The target is histone-lysine N-methyltransferase, H3 lysine-79 specific, from Trypanosomatidae.

Target sequence: MDARVHRSKRGCGRVLKRSRASSPEVVAEVGTGRPGDPFVLPLRSSPNGSGCHHCPEHSCDCLYVSKELERCYLSLQVSRQVTCKGRRELCAKSVLPPFVARLLRVANVTADDTFYDLGCGNGSVLFHVALATGASCVGVEINEHNAKVAKEAWTHLRPVFEKRRGRKLDVSIVCGDFCKVLKQDNYFSSSCVVWIANLLMPRFVNHYLSERLRSLPIGSRVLCMEDLYPHSRSVAAARDPDAFEKFEMVDYRWQEDSVEWSPASGPFYLYIKRS

Starting minibinder sequence: MELEKNEDGKYSIDDLYDALKEDLDELLEEEDHELDDDIQDFFESFFNFILDEVMTLESLANGEFDQEQFDEIMDYSYGPGAFFEVLKEMFIEN

Folding the sequences together gives this model.
Amino acid sequence: MDARVHRSKRGCGRVLKRSRASSPEVVAEVGTGRPGDPFVLPLRSSPNGSGCHHCPEHSCDCLYVSKELERCYLSLQVSRQVTCKGRRELCAKSVLPPFVARLLRVANVTADDTFYDLGCGNGSVLFHVALATGASCVGVEINEHNAKVAKEAWTHLRPVFEKRRGRKLDVSIVCGDFCKVLKQDNYFSSSCVVWIANLLMPRFVNHYLSERLRSLPIGSRVLCMEDLYPHSRSVAAARDPDAFEKFEMVDYRWQEDSVEWSPASGPFYLYIKRS
Amino acid sequence: MELEKNEDGKYSIDDLYDALKEDLDELLEEEDHELDDDIQDFFESFFNFILDEVMTLESLANGEFDQEQFDEIMDYSYGPGAFFEVLKEMFIEN
């Protein structure tokens, strides 16, 4: 609903158009989600109720999660470590709660889904997803220190988040290489959502991931930051017709101030398994 | 890895596969590690990645590629050298 102009007659006899005191600011995705025209979600000009500038809803968990995560990790007095020389995929900084909120919205994550974070770091994304959706969450992290931090963080956050949501929350953290985990069919045996913050991964690792994800159940969603199927888009569809046939592909841009490493926006991708 | 050009100054895609496979076998021998299905799958995926990123439809149809394509394969920061380093870290050292 857009701003409306109201009028009434007053003073010197002028006719004033009636307007409502205000119209709610409507913030919605702009674009088509096709290559070259990704979906963009503008920031709100002012916060909506108890929500933030990033979320279109009147309320959201973003500020609460930000504060609780900060308090938790400060009390643990820990930081992420780089464990593998030359393996840049292990050094990625985290996305922020507004970005997670948008991921949950665009992928329609529900309590009936299992949410996978491949390379989950200290677990911050998993905990937000569990709180906001009630979905079962599984994080895979190769860095032993980061995995230990994530497990310890969950023991502290779990009772607080469960009280806030009013139900039990299921989060598991596995210390391991997600490439080996992808070969275990039981991880993808039911409706799922897979999140991969793959900006710094070698392209051949991304290619390997893209091959393993073709076996996901129909209705599963993949969210990532580097395009996994570049040869199945508009021009390259003939070179990878399998991916083009199996997935609906939707291009997005993340909002300003929604990642830890930059105030700038950037691309992210949604793949929906259709066959 | 060593490849030879044919009479037309082009390389064979099959020769590329064979050369990379020899490098893989040499790495595994040096590490005293058997070739398992996980390593084979990762290797095949890498080879397909090269084909998808570097080869034209004409190259694939003829089974051949030129010097420019060879240089592109070797000049990628994620080329064969990087691949074998990651393979060793993921499947041998862990």
């Amino acid at each position: 609903m857009d701003a409306r102009v109201h009028r009434s007659k007053r003073g010197c006899g002028r006719v004033l158009k009636r307007s409502r005191a205000s119209s709610p600011e409507v913030v919605a995705e702009v674009g088509t989600g096709r290559p070259g025209d990704p979906f963009v979600l503008p920031l709100r000009s002012s916060p909506n109720g108890s929500g933030c500038h990033h979320c279109p809803e009147h309320s959201c968990d973003c500020l609460y999660v930000s504060k609780e995560l900060e308090r938790c990790y400060l009390s643990l007095q820990v930081s992420r470590q780089v464990t593998c020389k030359g393996r840049r995929e292990l050094c990625a900084k985290s996305v922020l709660p507004p970005f997670v909120a948008r991921l949950l919205r665009v992928a329609n994550v529900t309590a009936d889904d299992t949410f996978y974070d491949l390379g989950c770091g200290n677990g911050s994304v998993l905990f937000h997803v569990a709180l906001a959706t009630g979905a079962s969450c599984v994080g895979v992290e190769i860095n032993e220190h980061n995995a230990k931090v994530a497990k310890e963080a969950w023991t502290h956050l779990r009772p607080v988040f469960e009280k806030r949501r009013g139900r039990k929350l299921d989060v598991s953290i596995v210390c391991g290489d997600f490439c080996k985990v992808l070969k275990q069919d039981n991880y993808f045996s039911s409706s799922c959502v897979v999140w991969i913050a793959n900006l710094l991964m070698p392209r051949f690792v991304n290619h390997y991931l893209s091959e393993r994800l073709r076996s996901l159940p129909i209705g599963s969603r993949v969210l990532c930051m580097e395009d996994l199927y570049p040869h199945s888009r508009s021009v390259a569809a003939a070179r990878d017709p399998d991916a083009f046939e199996k997935f609906e592909m939707v291009d997005y841009r993340w909002q300003e101030d929604s990642v830890e490493w930059s105030p700038a926006s950037g691309p992210f991708y949604l793949y929906i398994k259709r066959s | 890895m060593e490849l030879e050009k044919n009479e037309d100054g082009k390389y064979s895609i099959d020769d590329l596969y064979d050369a990379l496979k020899e490098d893989l076998d040499e790495l595994l021998e040096e590490e005293d590690h058997e070739l398992d299905d996980d390593i084979q799958d990762f290797f095949e995926s890498f080879f397909n990645f090269i084909l998808d990123e570097v080869m034209t439809l004409e190259s694939l149809a003829n089974g051949e590629f030129d010097q420019e394509q060879f240089d592109e394969i070797m000049d990628y920061s994620y080329g064969p050298g990087a691949f074998f380093e990651v393979l060793k870290e993921m499947f041998i050292e862990n």

All structures and binding changes described here are computed predictions, not measurements.

With Leu57Glu + Gly81Asp, the predicted interface is likely better than that of the starting design. Binder position 57 is in helix 3 and position 81 is in a loop. Neither keeps up a contact with the target before or after becoming acidic, so the contacts do not explain the gain. This variant becomes the current lead.

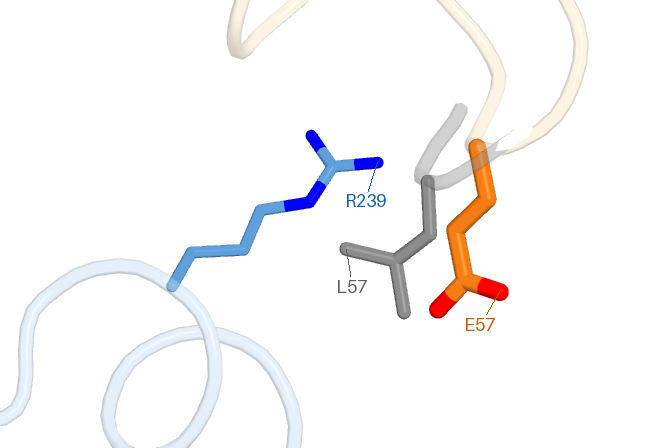
Leu57Glu and target Arg239, with the old side chain in gray, the new one in orange and the target residue in blue. Only one of the repeated predictions is pictured each time, with dashes for its possible hydrogen bonds; the text goes by what most predictions agree on, which may be fewer bonds.

Asp41Ser + Phe42Glu + Phe46His + Glu53Asp is predicted to weaken binding greatly. All four mutations are in helix 2. In the current lead, Phe42 and Phe46 rest against target Phe204, and Phe42 also meets target Tyr208. Binder Asp41 forms salt bridges with target Lys183 and Arg212, and binder Glu53 with target Arg203. The variant cannot be placed reliably on the target, so its contacts are unknown. Making an aromatic patch polar while disturbing the flanking charge pairs is a plausible cause, and the mutations are dropped.

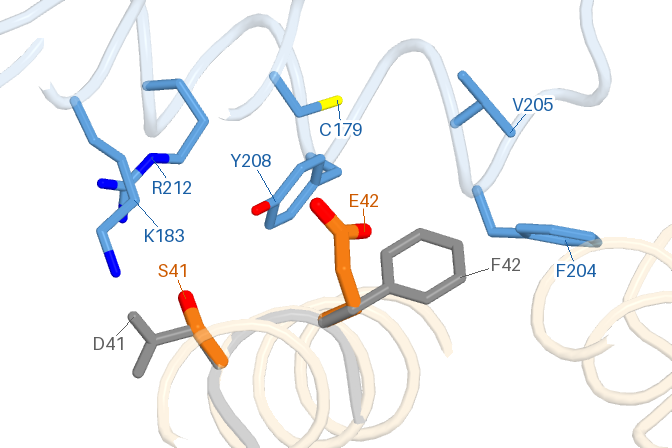
Phe42Glu and Asp41Ser, overlaid on the earlier design's pose, with target Lys183, Phe204, Tyr208 and Arg212.

Applied to this binder, Asp38Glu is predicted to be detrimental. Asp38, in helix 2, forms a salt bridge with target Lys183. Glutamate still touches that lysine, but the bridge is lost and the binder shifts on the target. Since the charge is unchanged, side-chain length appears to matter here. Asp38 stays.

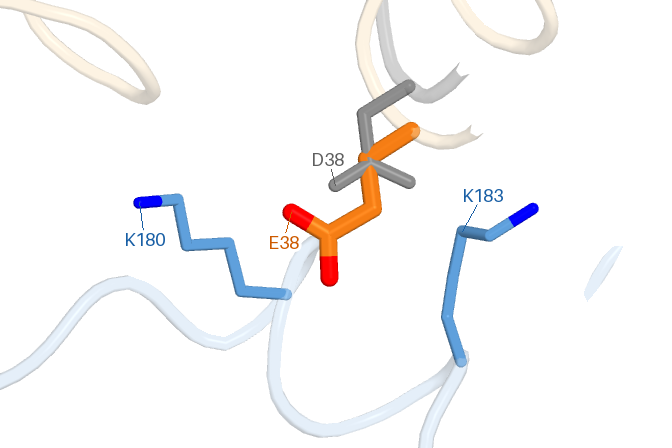
Asp38Glu with target Lys180 and Lys183.

In the current lead, Gln69Arg is expected to favor binding. Neither side chain at this helix 4 position makes a lasting target contact. Elsewhere, hydrogen bonds appear from binder Asp52 to target His207 and from binder Tyr78 to target Arg203, which suggests an indirect effect. Arg69 is carried forward.

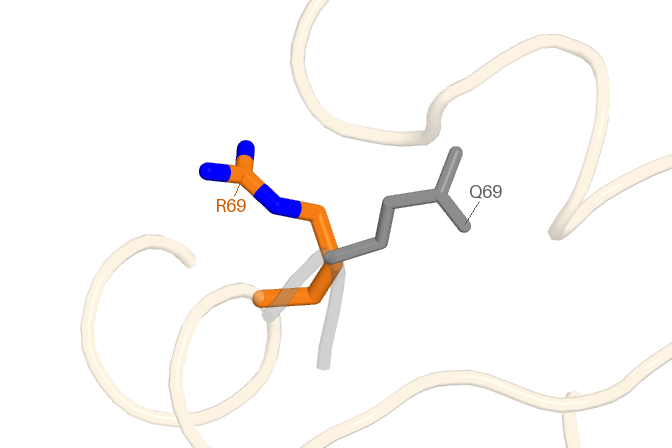
Gln69Arg, with no target residue near enough to be drawn.

The modelled Asn48Lys + Asp52Tyr variant looks neither better nor worse than the current lead. In helix 2, Asn48 only grazes target His207 and Glu211, whereas Lys48 forms a salt bridge with Glu211. Tyr52 trades the aspartate's hydrogen bond to His207 for packing against target His207, Arg239 and Asp240, plus a backbone hydrogen bond to Arg239. Losses elsewhere, including the bond from binder Tyr78 to target Arg203, may offset these gains. Neither mutation is kept.

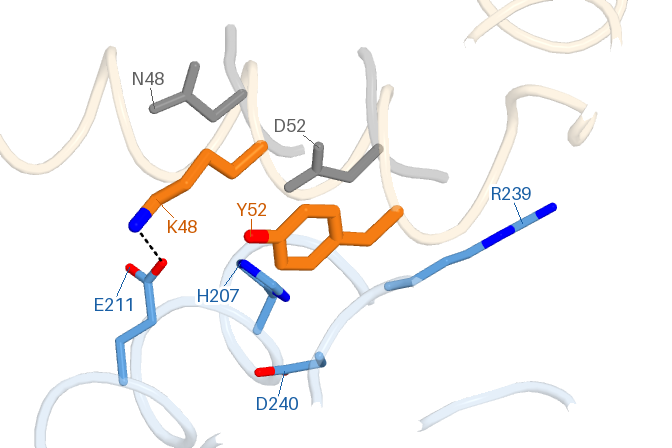
Asp52Tyr and Asn48Lys with target His207, Glu211, Arg239 and Asp240.

With Asn48Asp + Asp52Asn + Ala82Ser + Asn94Ile in place, the prediction is that the design plausibly binds better. The hydrogen bond to target His207 passes from binder position 52 to Asp48, despite the like charge of target Glu211 nearby. In the binder's loops, Ser82 has less contact with target Phe204 than alanine does, and Ile94 lies against target Asp177, where asparagine only skims target Ile142 and Gly176. Binder Glu53 gains a hydrogen bond to target His231, and binder Tyr76 replaces Tyr78 in bonding to target Arg203. No single mutation can be credited, and all four enter the current lead.

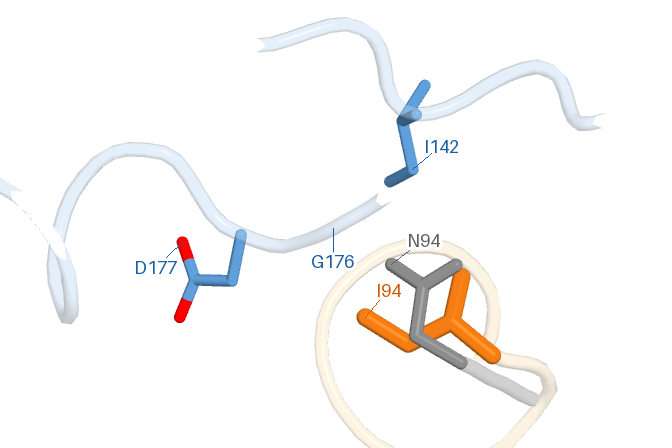
Asn94Ile with target Ile142, Gly176 and Asp177.

For Phe42Pro + Phe49Leu, the computed interface is likely far worse than that of the current lead. Both helix 2 positions keep their target partners: Phe204 and Tyr208 for position 42, and Arg203, Phe204 and His207 for position 49. The smaller side chains probably cover this largely aromatic surface less well, and proline may also strain the helix. Both phenylalanines are retained.

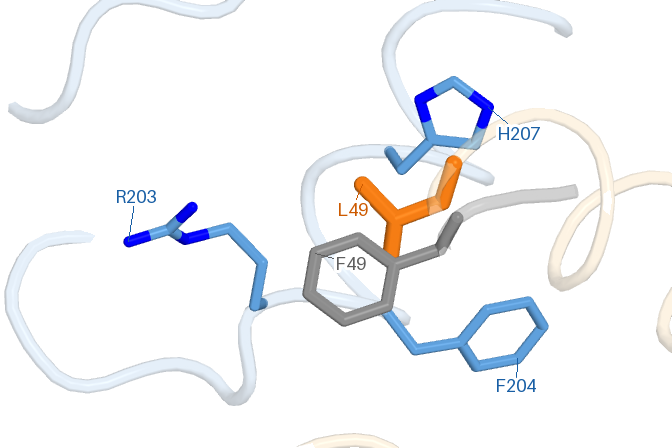
Phe49Leu with target Arg203, Phe204 and His207.

The expected effect of Asp38Arg + Phe42Met + Phe49Val + Glu53Gln is to weaken binding sharply. Reversing the charge at binder position 38 moves its salt bridge from target Lys183 to target Asp177. Met42 still reaches target Phe204 and Tyr208, but Val49 loses Phe204. Gln53 holds target Arg203 by a hydrogen bond instead of a salt bridge and loses target His231. Reduced aromatic packing and the missing charge at 53 could both contribute, and the set is discarded.

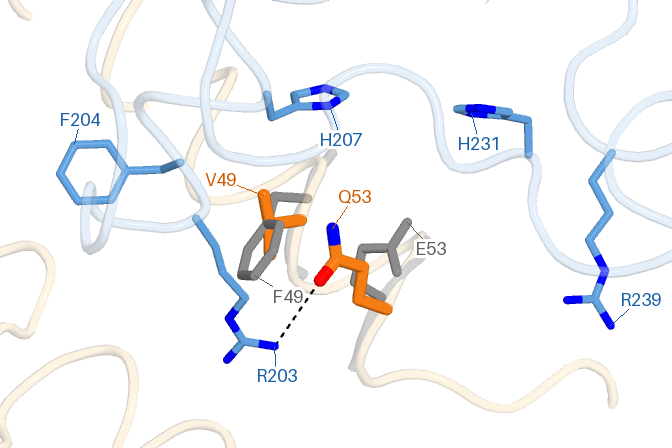
Phe49Val and Glu53Gln with target Arg203, Phe204, His207, His231 and Arg239.

Ser45Ala is predicted to be detrimental to binding the target. Both serine and alanine sit against target Tyr208 from helix 2, so the contacts offer no clear explanation. The serine hydroxyl does bond to target Glu211 in the starting design, which hints that a small polar group suits this spot. Ser45 stays.

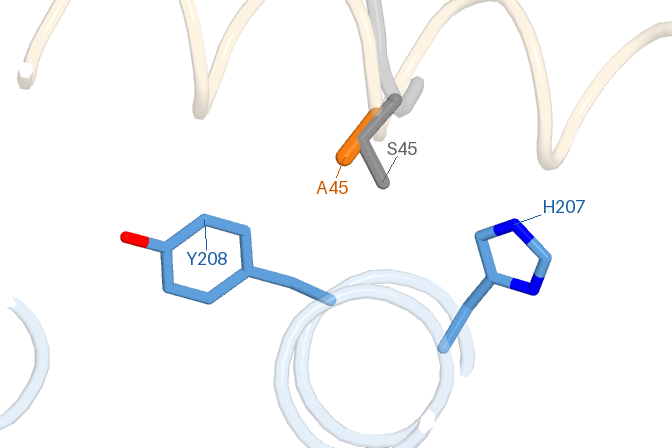
Ser45Ala with target His207 and Tyr208.

Applied to the current lead, the reversion Asp81Gly is computed to be binding-neutral. This loop aspartate only brushes the target's Lys85 to Arg87 stretch, Pro202 and Phe204, and glycine keeps faint contact with the latter two. The acid therefore seems dispensable in this background, although it arrived as part of a favorable pair. The current lead keeps Asp81.

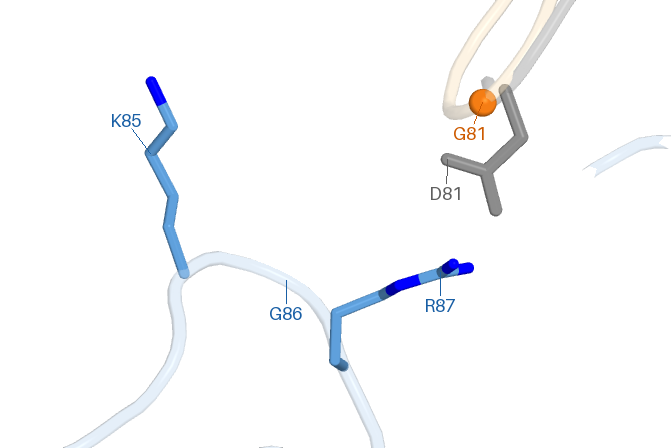
Asp81Gly with target Lys85, Gly86 and Arg87.

In the prediction, the Asp41Glu + Ser82Asn + Phe84Trp + Ile94Asn variant looks about as good a binder as the current lead. Asp41 hardly reaches the target, while the longer Glu41 forms salt bridges with target Lys183 and Arg212 and leans on target Tyr208. Asn82 remains at the fringe of target Phe204, and position 84, in helix 5, has no stable contact with either ring. Asn94 gives up the packing against target Asp177. Gains and losses may cancel, or each may matter little, and none of the mutations is adopted.

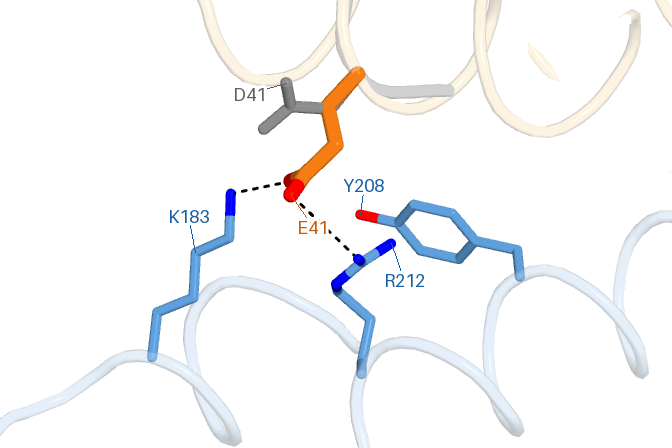
Asp41Glu with target Lys183, Tyr208 and Arg212.

With Asp41Glu + Ser82Arg in place, the modelled design plausibly binds the target worse. Glu41 again bridges to target Lys183 and Arg212, and Arg82 presses against target Phe204, which serine scarcely meets. The binder shifts, and its Glu53 and Tyr76 lose their hydrogen bonds to target His231 and Arg203, respectively. Because Glu41 also occurs in the preceding neutral variant, the bulky, charged arginine is the likelier cause, though it is not tested alone. The current lead is unchanged.

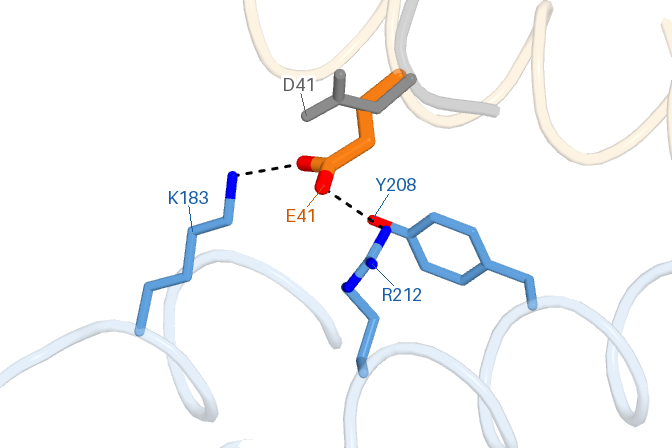
Asp41Glu in this variant, beside target Lys183, Tyr208 and Arg212.

The predicted interface for Phe42Tyr is likely much worse than that of the current lead. Tyrosine contacts target Phe204 and Tyr208 just as phenylalanine does, and differs only by a hydroxyl. That group may be crowded, or buried without a partner, in a snug nonpolar site. This reading fits the large predicted losses in all the other variants that replace Phe42, which is kept.

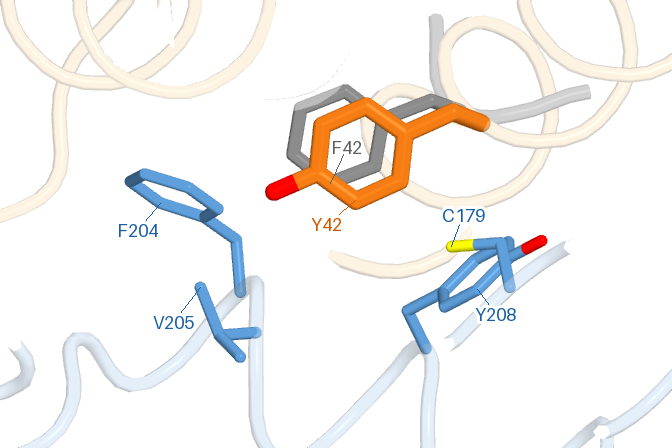
Phe42Tyr with target Cys179, Phe204, Val205 and Tyr208.

Met90Phe + Ile94Asn is expected to leave binding about as it is. Met90, in helix 5, lies against target Ile142 and Phe178, and phenylalanine extends that contact to target Asp177 and Cys179. Binder position 94 meanwhile moves from target Asp177 to Ile142. This edge of the site appears to accept either arrangement, with no net reward for the wider contact. Met90 and Ile94 remain.

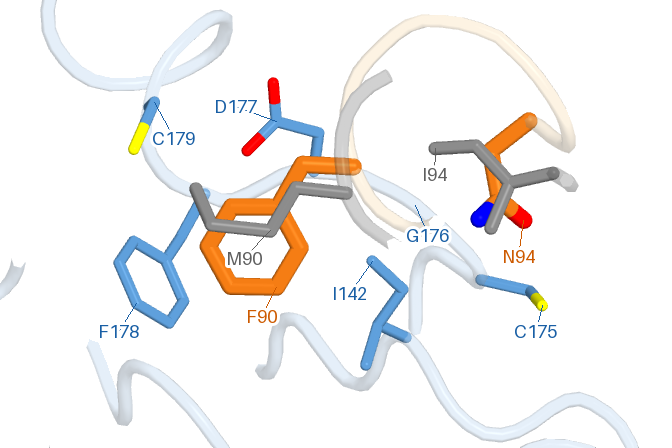
Met90Phe and Ile94Asn with target Ile142 and the stretch from Cys175 to Cys179.

Applied to this binder, Glu53Ser + Glu89Trp is predicted to harm binding. Ser53 loses the salt bridge to target Arg203 and the hydrogen bond to target His231, and binder Tyr76 also lets go of Arg203. In helix 5, Glu89 only just reaches target Ile142, whereas Trp89 spreads over it and target Thr83, Cys84 and Lys85. Binder Glu57 also gains a salt bridge to target Arg239. These additions apparently fail to make up for the lost polar network, although the two mutations are not tested separately. Neither is kept.

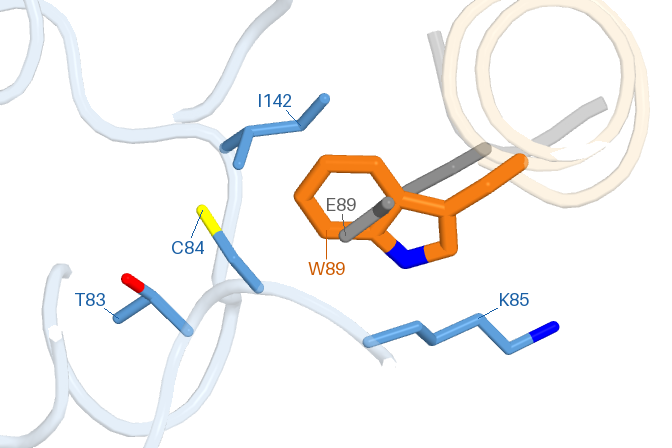
Glu89Trp with target Thr83, Cys84, Lys85 and Ile142.

The best design overall carries Asn48Asp + Asp52Asn + Leu57Glu + Gln69Arg + Gly81Asp + Ala82Ser + Asn94Ile. It is predicted to bind far better than the starting design, and its interface is modelled with confidence.

Final sequence: MELEKNEDGKYSIDDLYDALKEDLDELLEEEDHELDDDIQDFFESFFDFILNEVMTEESLANGEFDQERFDEIMDYSYGPDSFFEVLKEMFIEI

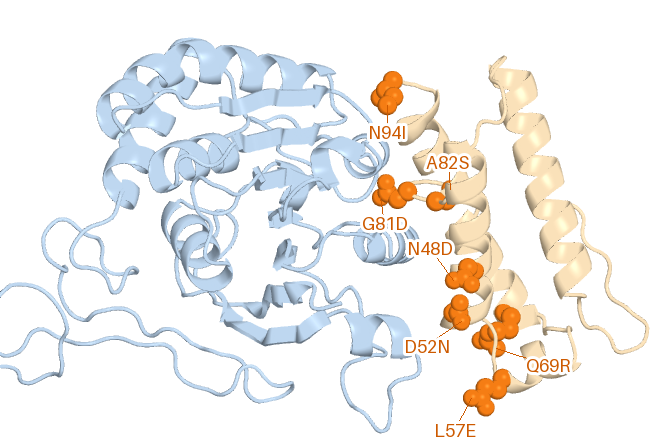
The whole final complex, with the target in pale blue, the binder in pale orange and the side chains that differ from the start as orange spheres.

The predictions favor a binder that surrounds target Phe204 with nonpolar side chains: Phe42, Phe46 and Phe49 from helix 2, and Phe83 and Val86 from helix 5. The evidence is clearest for Phe42, where even an added hydroxyl is very costly. Support for Phe46 and Phe49 comes from combined mutations, and for Phe83 and Val86 from contacts alone.

Around this core, the predictions favor a short acid at binder position 38 for target Lys183, serine at 45 beside target Tyr208, and probably glutamate at 53 for target Arg203 and His231. The best design also has hydrogen bonds from Asp48 to target His207 and from Tyr76 to target Arg203. Its Met90, Phe91 and Ile94 cover the target patch of Ile142, Asp177 and Phe178, with some latitude at positions 90 and 94, as there is at loop position 81.

The changes to avoid are shrinking the core phenylalanines or making them polar, lengthening Asp38, removing the Ser45 hydroxyl and, less certainly, replacing Glu53 or putting arginine at 82. Extra salt bridges or larger rings at the rim do not guarantee better predicted binding, while a mutation outside the contact surface, such as Gln69Arg, can improve it.